Engineer: The target is a peptidoglycan binding domain-containing protein from Alphaproteobacteria: MQVNAGGNAIKILQRLMQNFGQNLTVDGALGPKTCKIAHELWAQAPDHTVDAYGIARRNYYYQLADRRATSRKYARRRDGGKGGWIRRAEEFISPRFQLTDMEHQQRTASWA

The starting binder is a nanobody: EVQLVESGGGLVQAGGSLRLSCVASGISISNHLMAWYRQPPGNERDWVATIIGDKLYYADSVKGRFTVSRDNAKNTLYLQMNSLEPEDTATYYCWDFHFDIWGQGTLVTVSS

A model of the two together, with the target as the first chain:
Amino acid sequence: MQVNAGGNAIKILQRLMQNFGQNLTVDGALGPKTCKIAHELWAQAPDHTVDAYGIARRNYYYQLADRRATSRKYARRRDGGKGGWIRRAEEFISPRFQLTDMEHQQRTASWA
Amino acid sequence: EVQLVESGGGLVQAGGSLRLSCVASGISISNHLMAWYRQPPGNERDWVATIIGDKLYYADSVKGRFTVSRDNAKNTLYLQMNSLEPEDTATYYCWDFHFDIWGQGTLVTVSS
Repeated sequence: MQVNAGGNAIKILQRLMQNFGQNLTVDGALGPKTCKIAHELWAQAPDHTVDAYGIARRNYYYQLADRRATSRKYARRRDGGKGGWIRRAEEFISPRFQLTDMEHQQRTASWA
Repeated sequence: EVQLVESGGGLVQAGGSLRLSCVASGISISNHLMAWYRQPPGNERDWVATIIGDKLYYADSVKGRFTVSRDNAKNTLYLQMNSLEPEDTATYYCWDFHFDIWGQGTLVTVSS
């Protein structure tokens, strides 16, 4: 499944690069520095980089729902389970790094 | 409640060693992407090191001196700091990328 490559997707990638110690601006623009760093990360550890990006996407959706109560239904189902945003993000995350149902419930516990 | 609690900070002379601990509760950190950051007095938070899967990444300023490890049985992330220098003086924070949570920090002061 193709990942939507909008400005938010680039910001997510850039924040991940900062977590790997790269010095760049999170501006949502796919410039030469961002491209170079992405190429180096994927070349060095392709499987871990894919998992890390998937986790970063999942975290972005939880954070968006934290701030926007009307978006919570996309991250948490009425039965408390993982919403479509979370399930889609986790398609790119190895099963051992995916949240358990209990972890998801803990992550969303503050959402009335 | 999900928490990270750092400990092991203190006053140490240049050339000395300290081991920081980050104990997680309410979640398992097994296989999580986690990182150490530090905030020197009056400055912004700087990246120190990241662990993802079996890969370790270090800031250039700490390579060869600092080592990250994880003890899954104790649900604890460690930062072993050797050959400490005065510029290592900072509050050290651990961060769990999977849940996007931070500890409260532990102060390390390196005297010359």

Where do they meet?

Analyst: On a mostly helical surface. Numbering each chain sequentially, the binder's CDR3 loop sets Phe97 against target Leu16, Ile55 and Ala56. CDR2 meets target Phe20 and His48, while binder Tyr37, Trp47, Thr50 and Trp95 surround target Asn19. All structures and binding effects here are computed, not measured.

Engineer: Give me a call on phenylalanine in place of binder Ile52 with arginine in place of His98: keep, cut, or indifferent?

Analyst: Indifferent; predicted binding is about flat, so neither is kept. In CDR2, Phe52 retains target His48 and adds target Ala52 and Phe97. In CDR3, Arg98 trades target Ile55 for Leu99 and a salt bridge to Glu103. The extra contacts bring no clear benefit.

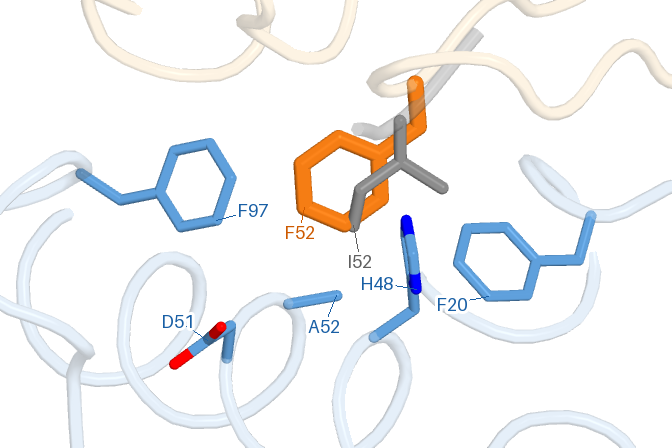
Phenylalanine (orange) in place of Ile52 (gray), near target His48, Ala52 and Phe97 (blue). Throughout, dashed lines are the polar contacts of just the one model drawn; the text follows the consensus of the predictions, so the two can differ.

Engineer: Does methionine in place of His32, with arginine in place of His98, render the binder less effective?

Analyst: No, it is predicted to be more effective, and becomes the current lead. Arg98 leaves target Ile55 to pair with Glu103, touch target Phe97 and form hydrogen bonds with Arg58 and Gln98. In CDR1, His32 only grazes target Glu103 and Met32 has no stable partner. Arginine looks the likelier contributor, but is not tested alone.

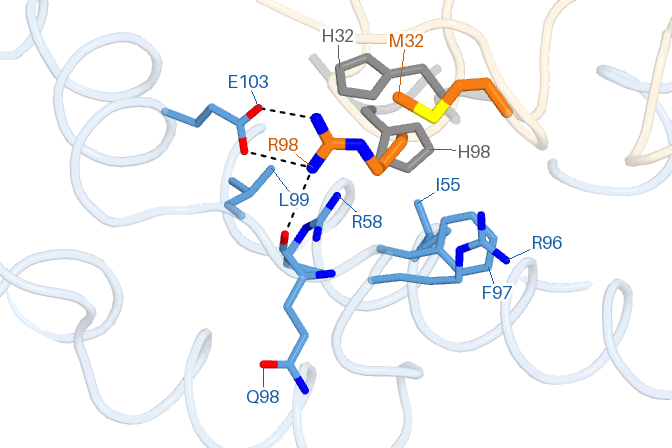
Arginine in place of His98 and methionine in place of His32, with target Arg58, Gln98 and Glu103.

Engineer: What do valine in place of Thr50 and serine in place of Asp100 do to affinity?

Analyst: They sharply reduce predicted affinity, leaving no reliable pose. In the current lead, Thr50 touches target Phe20 and CDR3's Asp100 hydrogen-bonds to target Gln63. Disturbing either could be responsible.

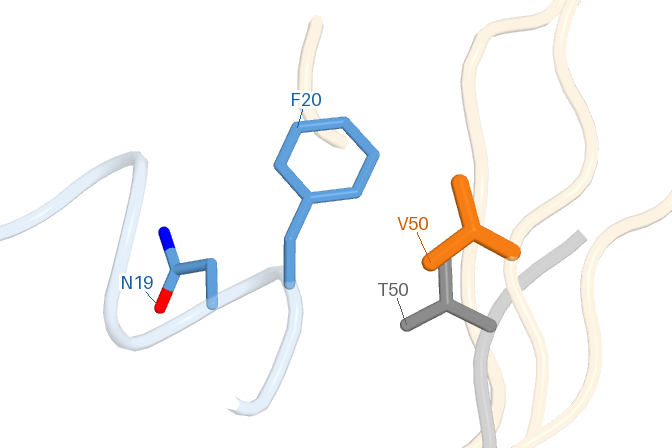
Valine in place of Thr50, near target Asn19 and Phe20.

Engineer: Label the mutant with histidine in place of Phe99 and tyrosine in place of Asp100: gain, loss, or neutral?

Analyst: A large predicted loss, and the binder cannot be placed with confidence. Phe99 normally rests against target Leu99, Glu103 and Gln106. A more polar ring may suit that patch poorly, and tyrosine may disrupt the bond to target Gln63.

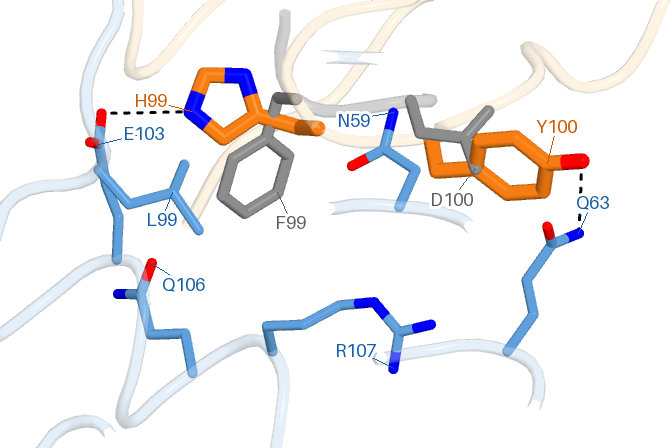
Histidine in place of Phe99 and tyrosine in place of Asp100, near target Gln63, Leu99 and Glu103.

Engineer: What verdict would you give glutamate in place of Ser30?

Analyst: Neutral; modelled binding is about level, and serine stays. Neither side chain at this CDR1 position holds a lasting contact with the target.

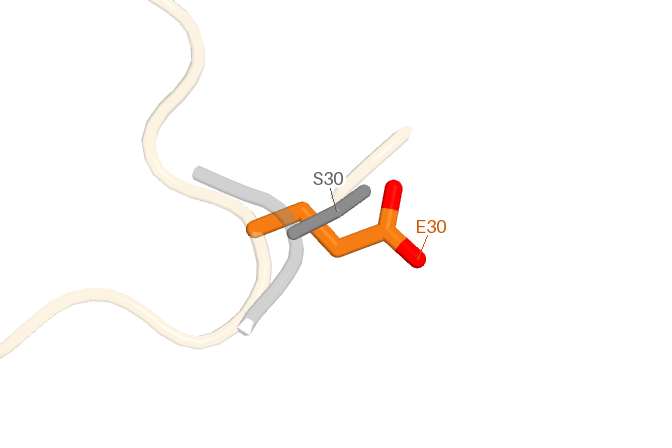
Glutamate in place of Ser30, with no target residue close enough to draw.

Engineer: Do tyrosine in place of Gly26 and valine in place of Leu33 reduce affinity?

Analyst: Yes, computed affinity decreases. In CDR1, Tyr26 merely brushes target Gln106, while binder Val2 loses its hydrogen bond to that residue and Phe99 its packing there. Position 33 also shifts from target Ala52 to target Phe97, so the blame is unclear.

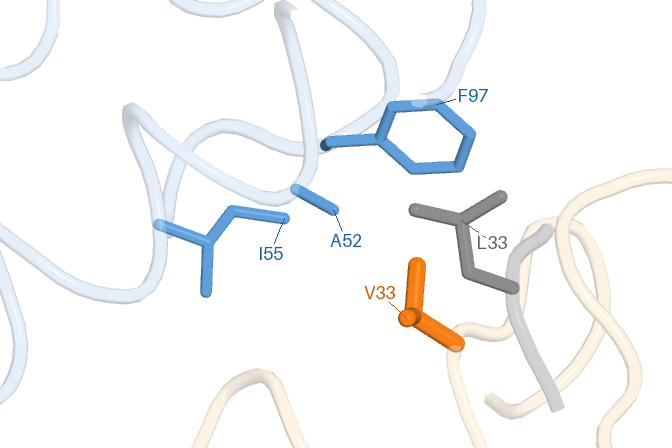
Valine in place of Leu33, near target Ala52, Ile55 and Phe97.

Engineer: Keep, cut, or indifferent: leucine in place of both Phe99 and Asp100?

Analyst: Cut; predicted binding worsens. Position 99 keeps target Glu103 but loses target Leu99 and Gln106. Leu100 lies against target Asn59 and Gln63, yet its side chain cannot hydrogen-bond. Hydrophobicity alone seems insufficient for this pair.

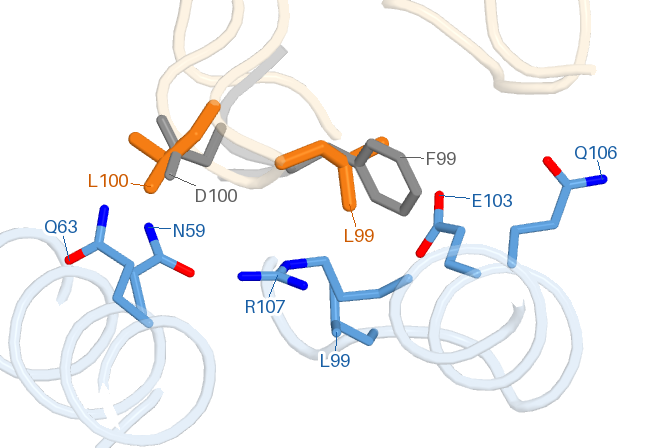
Leucine in place of Phe99 and Asp100, near target Asn59, Gln63 and Glu103.

Engineer: Is the binder less effective with aspartate in place of Asn31 and phenylalanine in place of Ile52?

Analyst: No, it is predicted to be far more effective, and this mutant becomes the current lead. Where Asn31 hardly reaches target Arg96, Asp31 forms a salt bridge, plus a backbone hydrogen bond to target His48. Phe52 adds target Ala52 to Phe20 and His48, and binder Met32 settles against target His48, Asp51 and Ala52. Phe52 also appears in the first, neutral mutant, which suggests the charge pair matters, though the backgrounds differ.

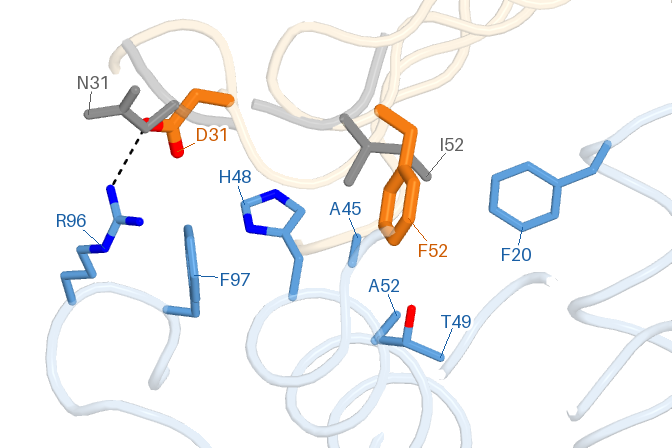
Aspartate in place of Asn31 and phenylalanine in place of Ile52, near target Phe20, His48 and Arg96.

Engineer: What happens to affinity with glutamine in place of Leu33 and tyrosine in place of binder Phe97?

Analyst: It is expected to fall steeply. Leu33's packing against target Phe20 gives way to glancing contacts, and binder Met32 loses target His48 and Asp51. Tyr97 keeps the ring's contacts and adds a hydrogen bond to target Ala52's backbone. Both substitutions put polar groups against nonpolar surface, which may be costly.

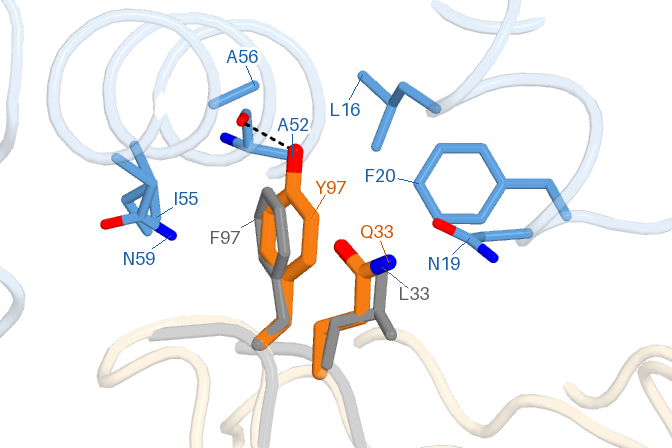
Glutamine in place of Leu33 and tyrosine in place of Phe97, near target Leu16, Phe20 and Ala52.

Engineer: Gain, loss, or neutral for threonine in place of Met34?

Analyst: A large computed loss, although neither residue steadily touches the target. Binder Asp31 loses its bond to target His48, and Met32 slips off target His48 and Ala52. Met34 probably supports CDR1 from within.

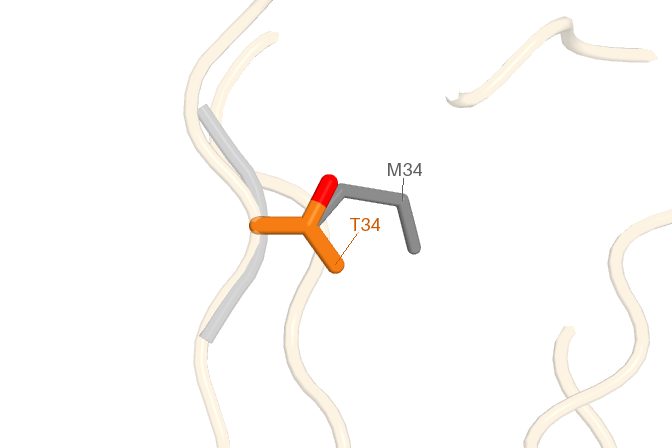
Threonine in place of Met34, with no target residue close enough to draw.

Engineer: Your verdict on tyrosine in place of Gly53?

Analyst: Favourable; predicted binding goes up, making this the current lead. Glycine scarcely meets target His48, whereas tyrosine extends from CDR2 onto target His48 and Phe97. That aromatic packing apparently outweighs binder Asp31 and Met32 giving up their own contacts with the histidine.

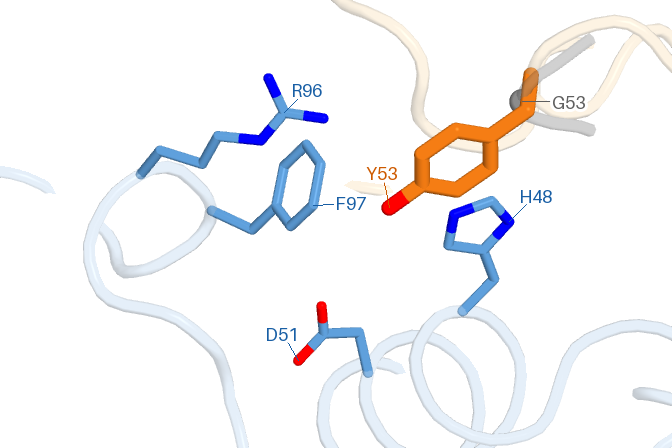
Tyrosine in place of Gly53, near target His48 and Phe97.

Engineer: Does affinity drop with proline in place of Arg98 and arginine in place of Asp100?

Analyst: Yes, modelled affinity plunges, and no dependable pose emerges. Proline cannot pair with target Glu103 and may distort the backbone that bonds to target Arg58. Arginine reverses the charge beside target Gln63. Either could do the damage.

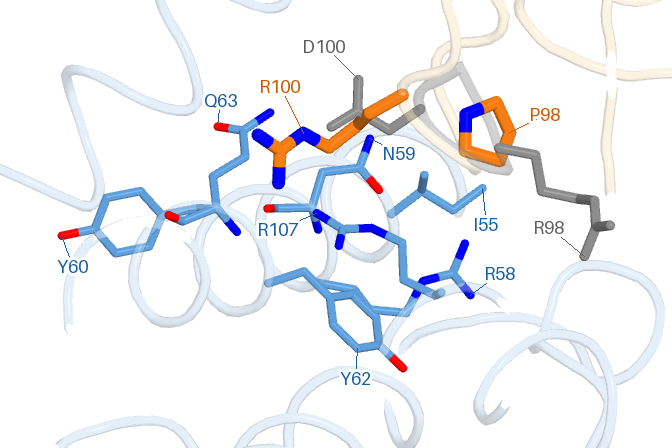
Proline in place of Arg98 and arginine in place of Asp100, laid onto the earlier pose near target Arg58, Asn59 and Gln63.

Engineer: Give me a call on tyrosine in place of binder Phe97, by itself.

Analyst: Cut; predicted binding is much worse. The ring still meets target Leu16, Ala52, Ile55 and Ala56, and gains hydrogen bonds to both alanines' backbones, while binder Tyr53 loses target Phe97. Burying a hydroxyl here may cost more than those bonds repay.

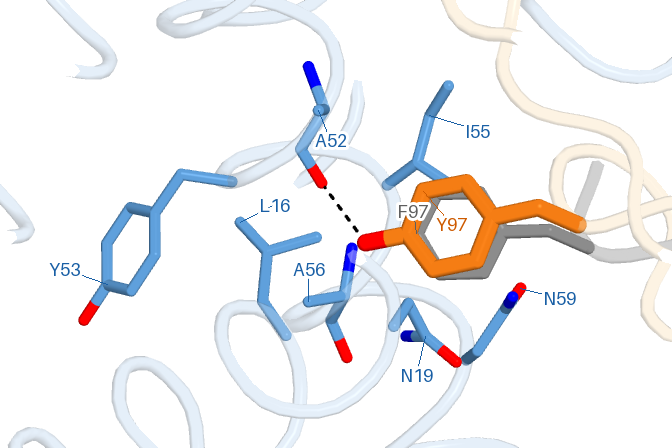
Tyrosine in place of Phe97, near target Leu16, Ala52, Ile55 and Ala56.

Engineer: Do valine in place of Lys55 and alanine in place of Tyr57 make the binder less effective?

Analyst: Yes, less effective, by prediction. Val55 loses lysine's contact with target Gln44. Ala57 still touches target Phe20, but presumably covers less of it than the CDR2 tyrosine does.

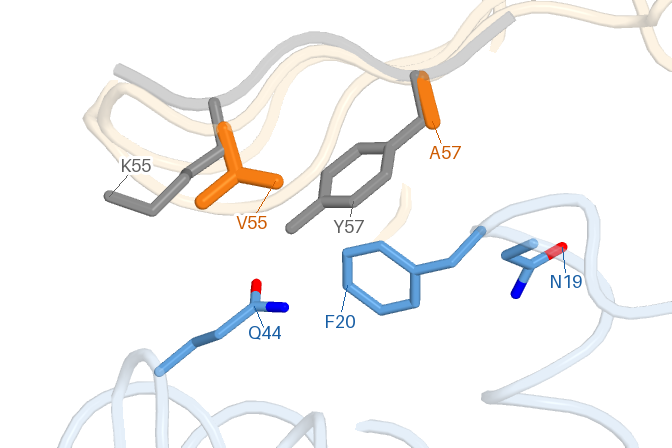
Valine in place of Lys55 and alanine in place of Tyr57, near target Phe20 and Gln44.

Engineer: What does lysine in place of Asp100 do to affinity?

Analyst: It greatly reduces computed affinity. Lysine touches target Asn59 and Gln63 without aspartate's hydrogen bond, and binder Met32 loses target Asp51, Ala52 and Ile55. Every mutant replacing Asp100 fares worse, suggesting that a short, acidic hydrogen-bond acceptor suits this spot.

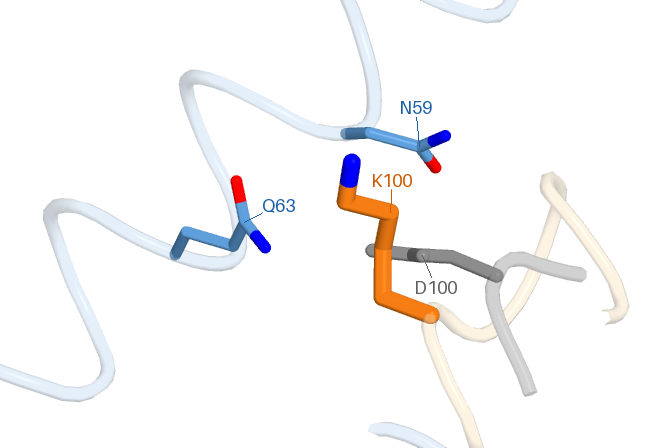
Lysine in place of Asp100, near target Asn59 and Gln63.

Engineer: How would you label arginine in place of binder Tyr53 with glycine in place of Tyr57?

Analyst: A heavy predicted loss. Arg53 keeps target His48 but not target Phe97, and Gly57 lets go of target Phe20. Framework Tyr37 and Trp47 also lose contacts with target Asn19, so the two rings may help seat the wider interface.

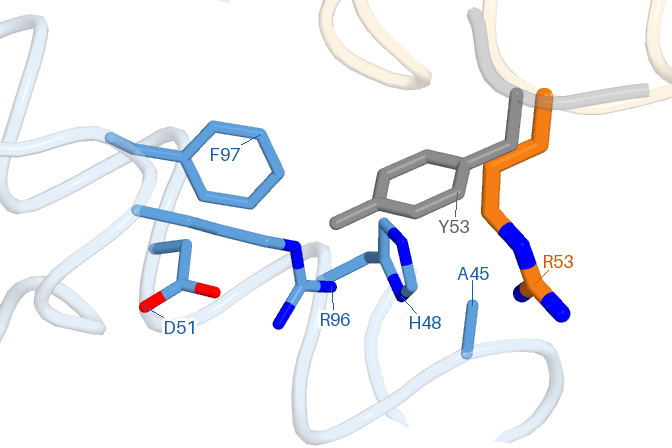
Arginine in place of Tyr53, near target His48, Arg96 and Phe97.

Engineer: What is the verdict on tyrosine in place of both Asp31 and Phe52?

Analyst: Unfavourable; expected binding goes down. Tyr31 forfeits the salt bridge to target Arg96 and only skims target Phe97. Tyr52 keeps target Phe20 but exchanges packing on His48 and Ala52 for a hydrogen bond to the histidine's backbone. Their separate costs are unknown.

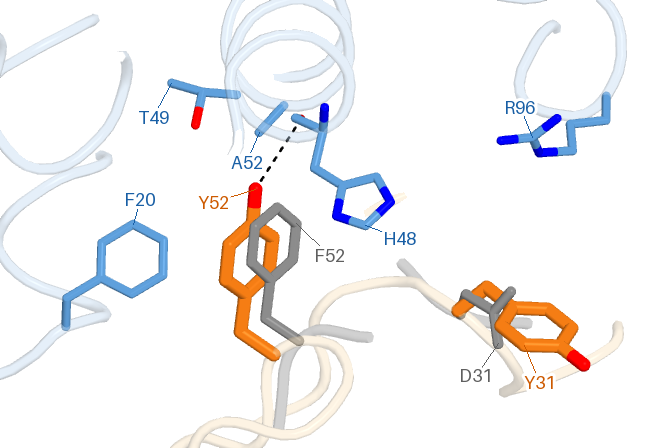
Tyrosine in place of Asp31 and Phe52, near target Phe20, His48 and Arg96.

Engineer: Which design comes out best overall?

Analyst: The one carrying Asp31, Met32, Phe52, Tyr53 and Arg98, predicted to bind far better than the start, with a confidently modelled interface: EVQLVESGGGLVQAGGSLRLSCVASGISISDMLMAWYRQPPGNERDWVATIFYDKLYYADSVKGRFTVSRDNAKNTLYLQMNSLEPEDTATYYCWDFRFDIWGQGTLVTVSS

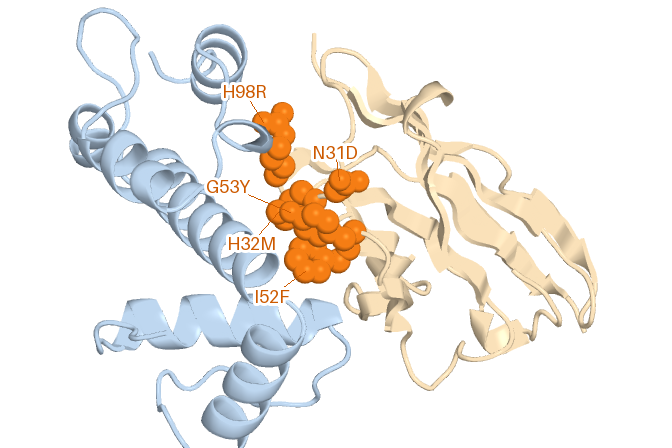
The final complex, with the target pale blue, the binder pale orange and the substituted side chains as orange spheres.

Engineer: What does this target want from a binder?

Analyst: In CDR3, the predictions favour Phe97 against the target's nonpolar patch at Leu16, Ala52, Ile55 and Ala56, Arg98 opposite target Glu103, Phe99 on target Leu99, and Asp100 bonded to target Gln63. In CDR2 they favour aromatic rings at 52, 53 and 57, covering target Phe20, His48 and Phe97. In CDR1 they favour an acid at 31 facing target Arg96, with hydrophobic residues at 32 to 34. Binder Tyr37, Trp47 and Thr50 look worth preserving around target Asn19.

Several of these preferences rest on paired substitutions. The clearest predicted penalties, each seen alone, come from a hydroxyl on binder Phe97, lysine at 100 and threonine at 34.